Mutating a minibinder against a Bacteroidota DUF1330 protein

A phenylalanine on a helix, with a glutamate next to it and lysines a turn away, marks the binding site on this target, a DUF1330 domain-containing protein from Bacteroidota. The site runs along the helical surface and onto neighbouring strands.

Target sequence: MQEIKFPDITKGQGPVVMLNLIRFKDKKVYFEQYIPAFGQVVKTLGIEGVKVRFVSEVVANIVADEHEQWDEVVLVEYPSAEAFMSIAQSEAYQSIANPLRVAGTAELKLIMTREAGF

Starting minibinder, 67 residues: QEKRRLSDMSEEELEEFLREMVRIMRKLEADGKSTPDVYRAAYRYLEEEFGDEDAETLFFKLFNILQ

In silico complex, binder last:
């Protein structure tokens, strides 16, 4: 499981969309414990605009590294990179939510993106 | 045995269902239940009522409303 790396990005860039590529270790822990804890962290910090944009089941890898195995793709919008970092760096997230995420996931790719203007 | 399917619900039925779920969840919080406990109970109810795939979808829809 790779550690979360905080991005070195410029401020004032507007909403970001976090790509979550997930292989589950314990899906019940993820949905019954991690997501509820994450929701409470967001509520406690008073951050608005966190929104799940897309959820899908992975059907197959068409072009990928030989060992890659993913279960779901989830896109989560945050109002800014700063908002994402504030949540991820908070003591509540690091001490309560993140251990539950680690317990529920075998592997995670978490990549910050910005929606293109099409 | 007879699980509901999200695909069998109209938009109006889905909106009413989600509104009622939110009402119940907020009442439970007002009655002293912790936010994580309320979310967990909601997920378990959805999984039992709709099955895994539809429960995940509905749970994220509830999450978006409550944020």
């Amino acid at each position: 499981m790779q550690e979360i790396k905080f991005p070195d990005i410029t401020k004032g860039q507007g909403p970001v969309v976090m790509l979550n590529l997930i292989r589950f270790k314990d899906k019940k822990v993820y949905f019954e414990q991690y997501i509820p804890a994450f929701g409470q962290v967001v509520k406690t910090l008073g951050i608005e605009g966190v929104k799940v944009r897309f959820v899908s089941e992975v059907v197959a890898n068409i072009v990928a590294d030989e060992h890659e195995q993913w279960d779901e793709v989830v896109l989560v919008e945050y109002p800014s990179a700063e908002a994402f970092m504030s949540i991820a760096q908070s003591e509540a997230y690091q001490s309560i939510a993140n251990p539950l995420r680690v317990a529920g996931t075998a592997e995670l790719k978490l990549i910050m993106t910005r929606e293109a203007g099409f | 045995q007879e699980k509901r399917r999200l695909s069998d619900m109209s938009e109006e039925e889905l909106e009413e269902f989600l509104r009622e779920m939110v009402r119940i969840m907020r009442k439970l919080e007002a009655d002293g239940k912790s936010t994580p406990d309320v979310y967990r109970a909601a997920y378990r109810y959805l999984e039992e009522e709709f099955g895994d795939e539809d429960a995940e979808t509905l749970f994220f829809k509830l999450f978006n409303i409550l944020q």

Every structure here is computed, and every verdict on binding is inferred from those models without any measurement. Each mutant is made from, and compared with, the best design so far, called the parent.

Binder Glu56, on helix 3, forms a salt bridge with target Lys27, rests against target Phe31 and lies near the like charge of target Glu72. What does Glu56 to Asn do?

Prediction: The mutant underperforms badly in silico and yields no reliable bound pose. The shorter, uncharged side chain probably cannot replace the pairing with the lysine.

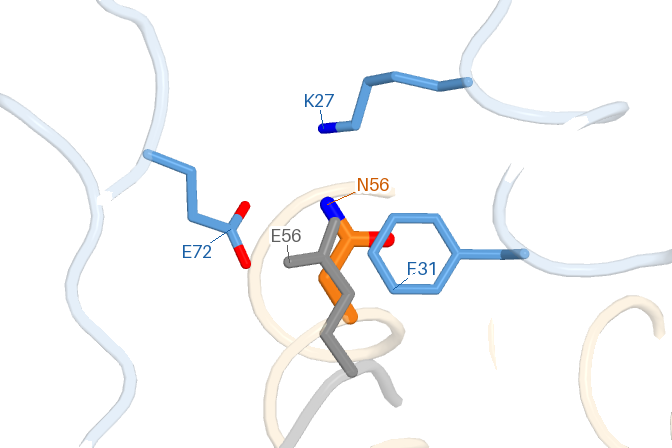
Binder Glu56 to Asn, with the old side chain gray, the new one orange, and target Lys27, Phe31 and Glu72 blue. The close-ups each come from a single predicted structure, whose polar contacts are dashed; a bond that most other predictions lack is treated as absent in the text.

What if the same salt-bridging residue changes instead from Glu56 to Pro?

Prediction: This is predicted to be deleterious. Proline still touches target Phe31, and binder Asp52 gains a backbone hydrogen bond to target Lys27, but the salt bridge is gone. Binder Glu29, Thr35 and Pro36 also lose contacts, suggesting a shifted pose.

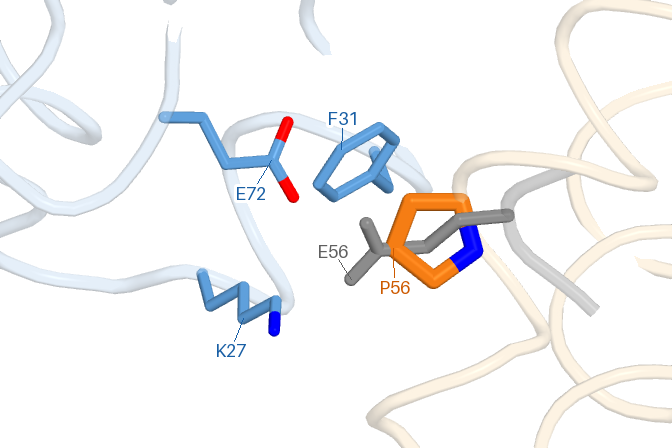
Binder Glu56 to Pro beside target Lys27, Phe31 and Glu72.

The binder's last residue, Gln67, only grazes target Gly39, Val42 and Val50. How does Gln67 to Asn fare?

Prediction: The mutation is predicted to be neutral and is not kept. Asparagine likewise just brushes the target, at Val42 and from Glu48 to Lys51, so neither amide seems to contribute much.

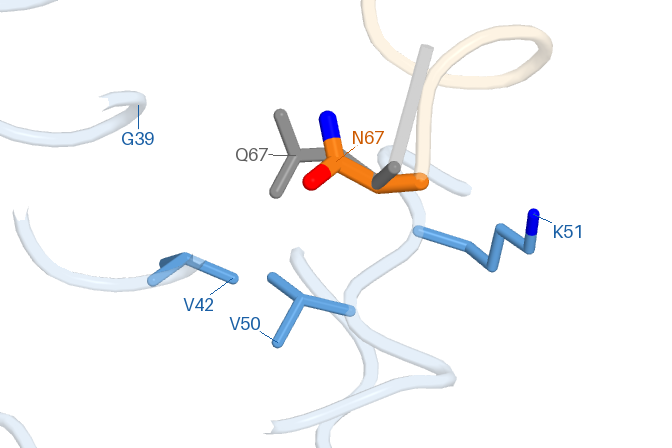
Binder Gln67 to Asn with target Gly39, Val42, Val50 and Lys51.

Binder Phe60, on helix 3, nestles against target Phe31, Val52 and Val55. What follows from Phe60 to Asp?

Prediction: It is predicted to be severely damaging, and the binder can no longer be placed with confidence. A small charged group likely leaves this hydrophobic patch unfilled and is costly to bury.

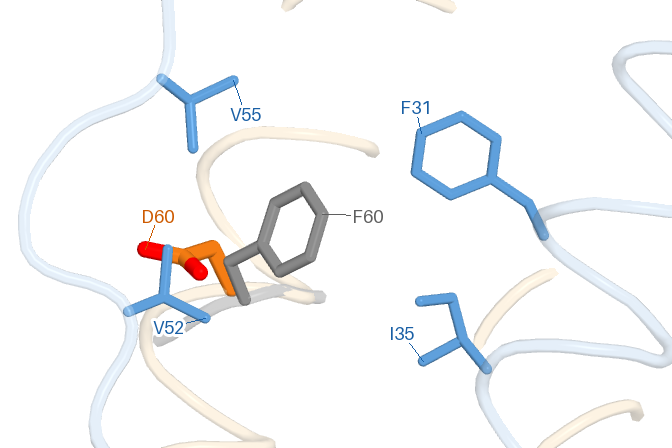
Binder Phe60 to Asp, laid onto the parent's pose, with target Phe31, Ile35, Val52 and Val55.

On helix 2, binder Arg40 lies against target Glu32. How does Arg40 to Tyr compare?

Prediction: The mutant is far inferior by the score. Tyrosine still meets the glutamate, but binder Phe59 leaves target Phe31, and binder Arg44 comes near the like charge of target Lys28. Losing a positive charge beside an acidic residue may add to the cost.

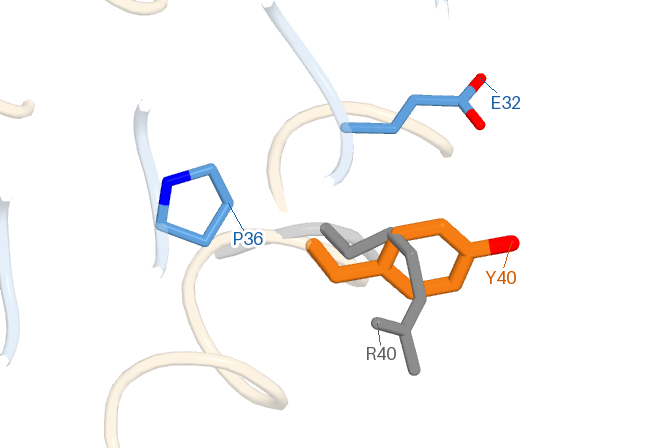
Binder Arg40 to Tyr with target Glu32 and Pro36.

Binder Asn64, on helix 3, contacts target Lys51 and Val52 and hydrogen-bonds to that valine's backbone. What is the effect of Asn64 to Trp?

Prediction: It is predicted to be strongly deleterious. No dependable complex emerges, perhaps because the bulky indole cannot fit where the small amide meets the target strand.

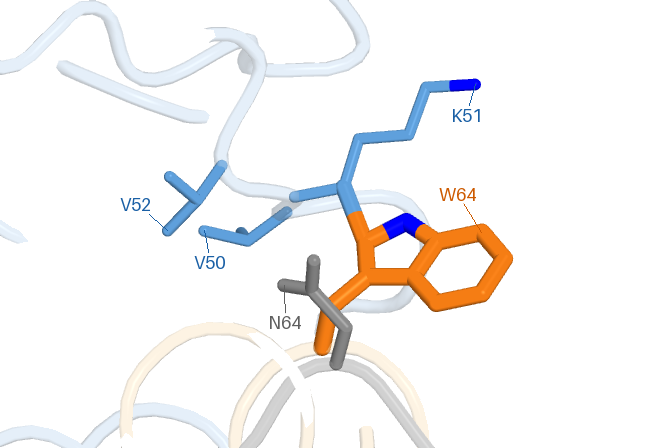
Binder Asn64 to Trp beside target Val50, Lys51 and Val52.

The binder's Pro36, early in helix 2, touches the target's own Pro36 and Gln40. What happens with binder Pro36 to Lys?

Prediction: This mutant outperforms the starting design in silico and becomes the parent. Lysine keeps those contacts, reaches target Ala37 and adds a backbone hydrogen bond with target Gln40, as does binder Thr35. Replacing proline may let this end of the helix settle closer to the target.

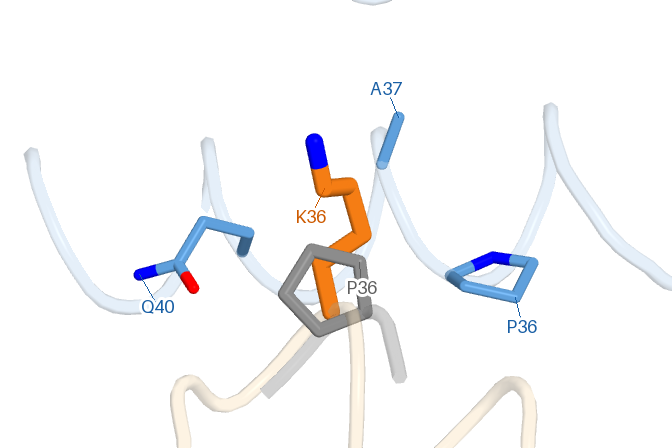
Binder Pro36 to Lys with target Pro36, Ala37 and Gln40.

Binder Lys36 now lies along target Pro36, Ala37 and Gln40. What does Lys36 to Met change?

Prediction: The swap is predicted to be tolerated without gain, so lysine stays. Methionine reproduces the packing and the backbone hydrogen bond, which suggests that the positive charge matters little here.

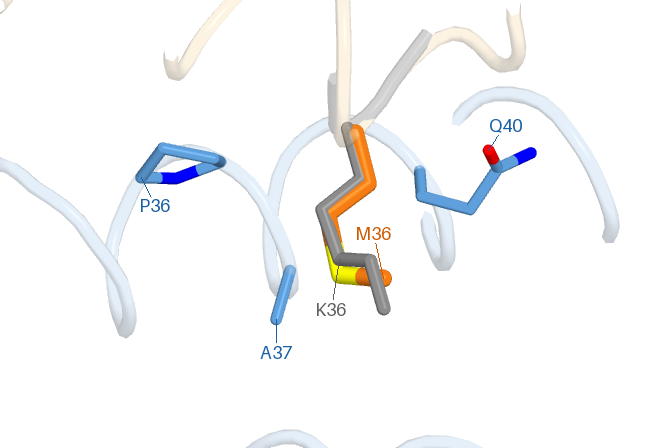
Binder Lys36 to Met with target Pro36, Ala37 and Gln40.

Binder Asn64 both packs and hydrogen-bonds at the target strand carrying Lys51 and Val52. How does Asn64 to Ser fare?

Prediction: It underperforms the parent in silico. Serine keeps the bond to the backbone of target Val52 but loses the packing, so the hydrogen bond alone appears insufficient.

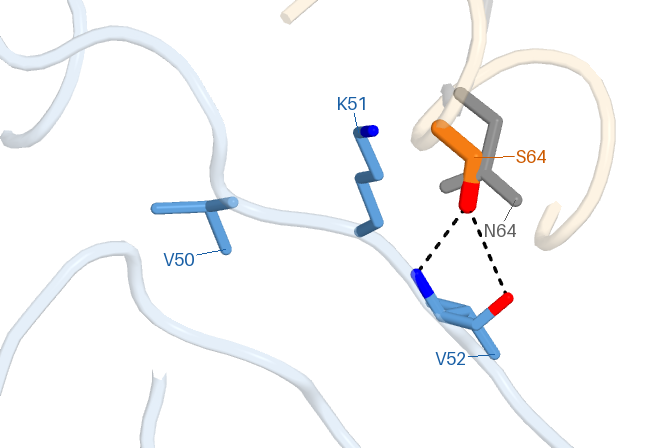
Binder Asn64 to Ser beside target Val50, Lys51 and Val52.

Binder Thr35, on helix 2, touches target Gln40 and Lys43, with a backbone hydrogen bond to the former and another hydrogen bond to the latter. What comes of Thr35 to Tyr?

Prediction: The mutation is predicted to be highly damaging. Tyrosine contacts target Gly39, Gln40 and Lys43, but the hydrogen bonds disappear. Its ring probably disturbs the close approach that threonine allows.

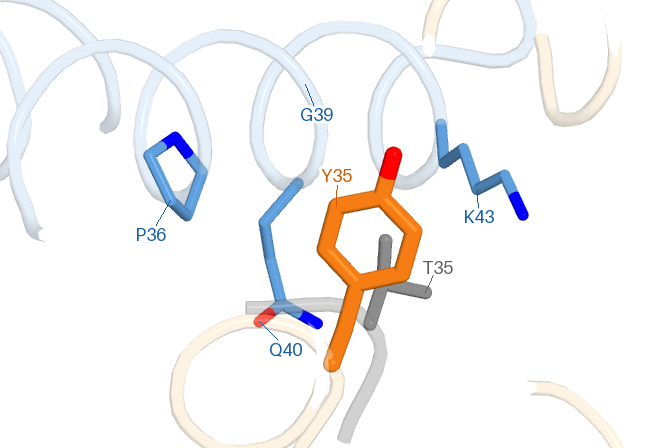
Binder Thr35 to Tyr with target Pro36, Gly39, Gln40 and Lys43.

Binder Arg44, on helix 2, leans on target Glu32 and forms a salt bridge with it. What about Arg44 to Lys?

Prediction: The two are about level by the score, and arginine is retained. Lysine touches the glutamate without forming the bridge, implying that this charge pair adds little.

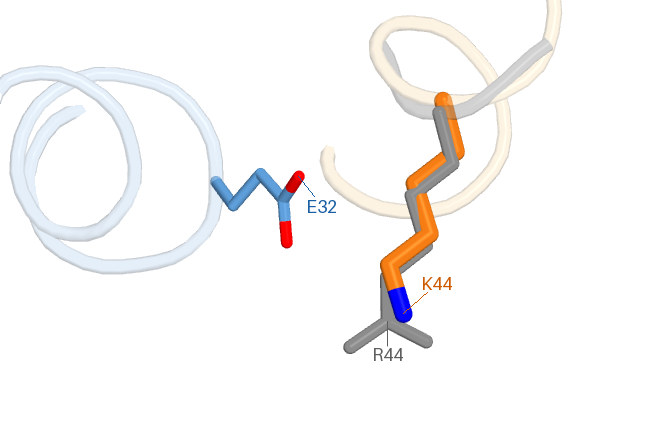
Binder Arg44 to Lys beside target Glu32.

In this parent, binder Glu56 still pairs with target Lys27 and touches target Phe31, close to target Glu72. What does Glu56 to Ala do?

Prediction: The mutant underperforms by a wide margin in silico. Alanine keeps the phenylalanine contact and removes the nearby like charge, but this apparently cannot offset losing the salt bridge.

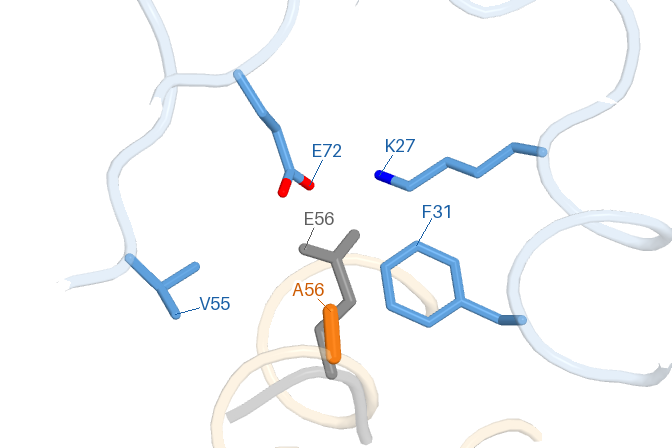
Binder Glu56 to Ala with target Lys27, Phe31, Val55 and Glu72.

Binder Phe59, on helix 3, sits against target Ile35 and Pro36. How does Phe59 to His compare?

Prediction: It is greatly inferior by the score. Histidine keeps the same neighbours, though binder Phe60 loses touch with target Ile35. The contacts hardly explain so large a drop; a polar ring may be poorly suited to this nonpolar surface.

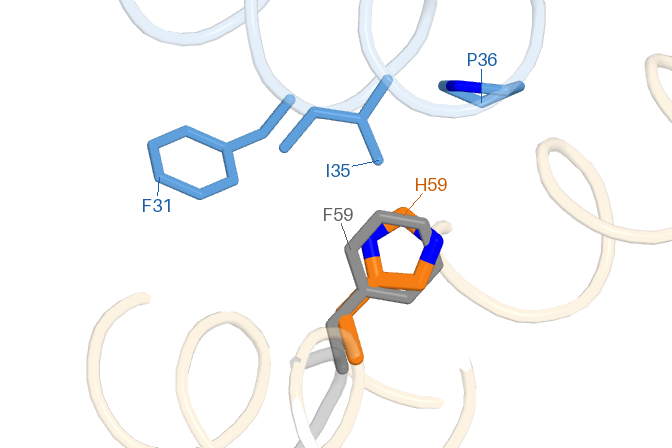
Binder Phe59 to His with target Phe31, Ile35 and Pro36.

Binder Tyr39, on helix 2, rests on target Pro36. What follows from Tyr39 to Met?

Prediction: The mutation is predicted to be beneficial and joins Lys36 in the parent. Methionine spans target Ile35, Pro36 and Gly39, while binder Arg40 and Phe59 regain contact with target Glu32 and Phe31, respectively. A flexible nonpolar chain seems to follow the target helix better than a rigid ring.

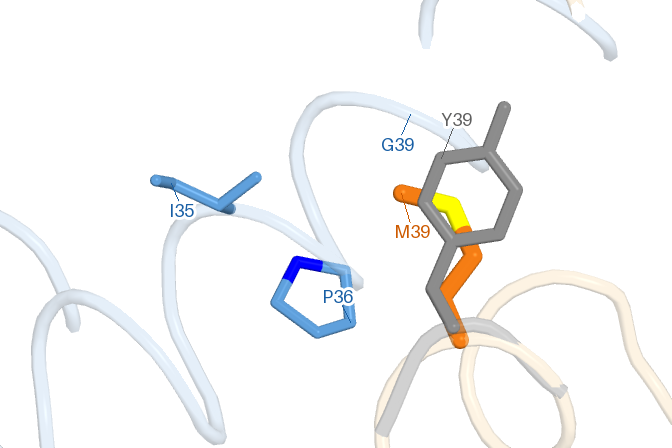
Binder Tyr39 to Met with target Ile35, Pro36 and Gly39.

At the binder's end, Gln67 makes only glancing contact with target Val42 and Val50. What is the effect of Gln67 to Ile?

Prediction: It is predicted to be neutral, and glutamine stays. Isoleucine settles against target Val42, but binder Met39 and Glu56 lose packing with target Ile35 and Lys27, respectively. The gain and losses may cancel.

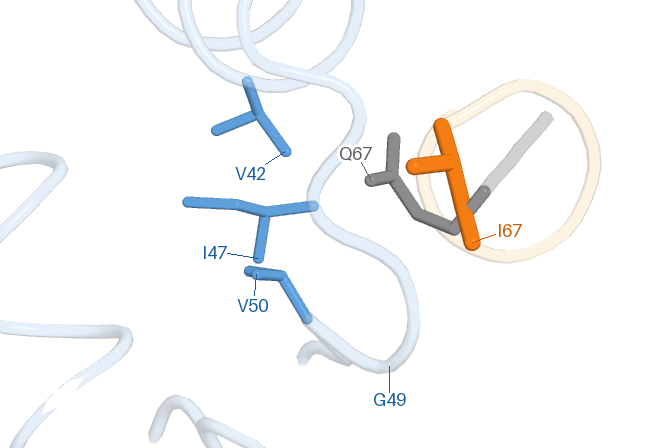
Binder Gln67 to Ile with target Val42, Ile47, Gly49 and Val50.

Binder Phe59 now covers target Phe31, Ile35 and Pro36. What happens with Phe59 to Leu?

Prediction: The mutant roughly matches the parent in silico and is not carried forward. Leucine still meets target Phe31 and Ile35. Set beside the histidine result, this suggests that the position needs hydrophobicity more than an aromatic ring.

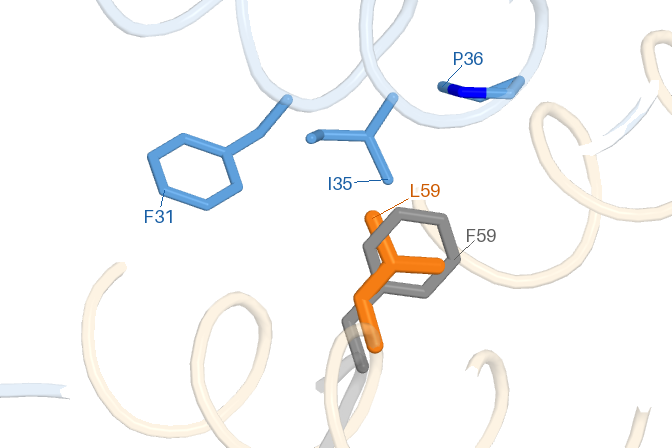
Binder Phe59 to Leu with target Phe31, Ile35 and Pro36.

Binder Glu56 lies against target Phe31, attracted by target Lys27 yet near acidic target Glu72. How does Glu56 to Arg fare?

Prediction: The reversal is predicted to be damaging. Arginine keeps the phenylalanine contact and bridges to target Glu72, but puts a positive charge near target Lys27, and binder Phe60 loses target Ile35. Pairing with the lysine appears more valuable, although the contacts do not fully explain why arginine and proline cost less than alanine and asparagine.

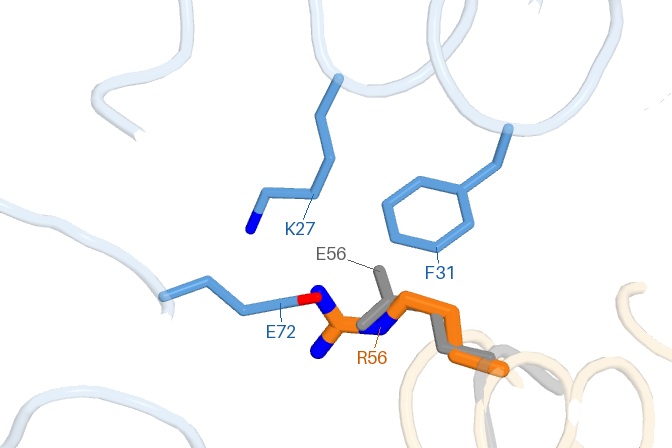
Binder Glu56 to Arg beside target Lys27, Phe31 and Glu72.

The best design overall carries Pro36 to Lys and Tyr39 to Met. It outperforms the starting design in silico, and its interface is modelled with confidence.

Final sequence: QEKRRLSDMSEEELEEFLREMVRIMRKLEADGKSTKDVMRAAYRYLEEEFGDEDAETLFFKLFNILQ

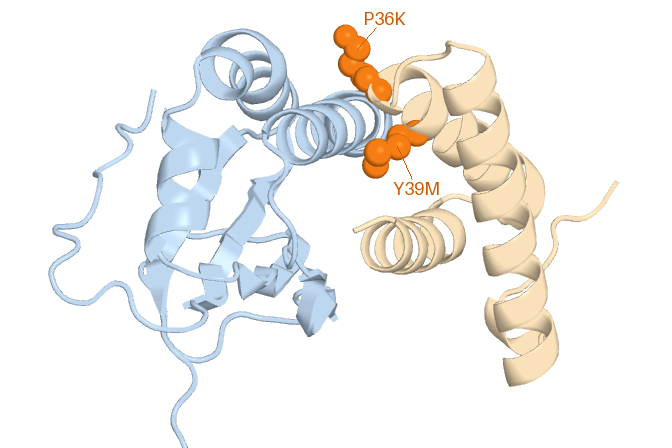
The final complex, with the target pale blue, the binder pale orange and the changed binder side chains, Lys36 and Met39, as orange spheres.

The predictions favor a hydrophobic face on binder helix 3: phenylalanine or leucine at 59 against target Phe31 and Ile35, and phenylalanine at 60 reaching across to target Val52 and Val55. Binder Phe63 and Tyr43 also line the interface but are untested. Around this core, the models prefer binder Glu56 paired with target Lys27, and binder Asn64 both packing and hydrogen-bonding at target Val52.

On binder helix 2, they favor compact, hydrogen-bonding threonine at 35, a long flexible lysine or methionine at 36, methionine at 39 and arginine at 40. Binder position 44 accepts either arginine or lysine, and 67 is indifferent to the changes tried. They weigh against polar side chains at binder positions 59 and 60, bulky rings at 35, 39, 40 and 64, shrinking 64 to serine, and giving up the negative charge at 56.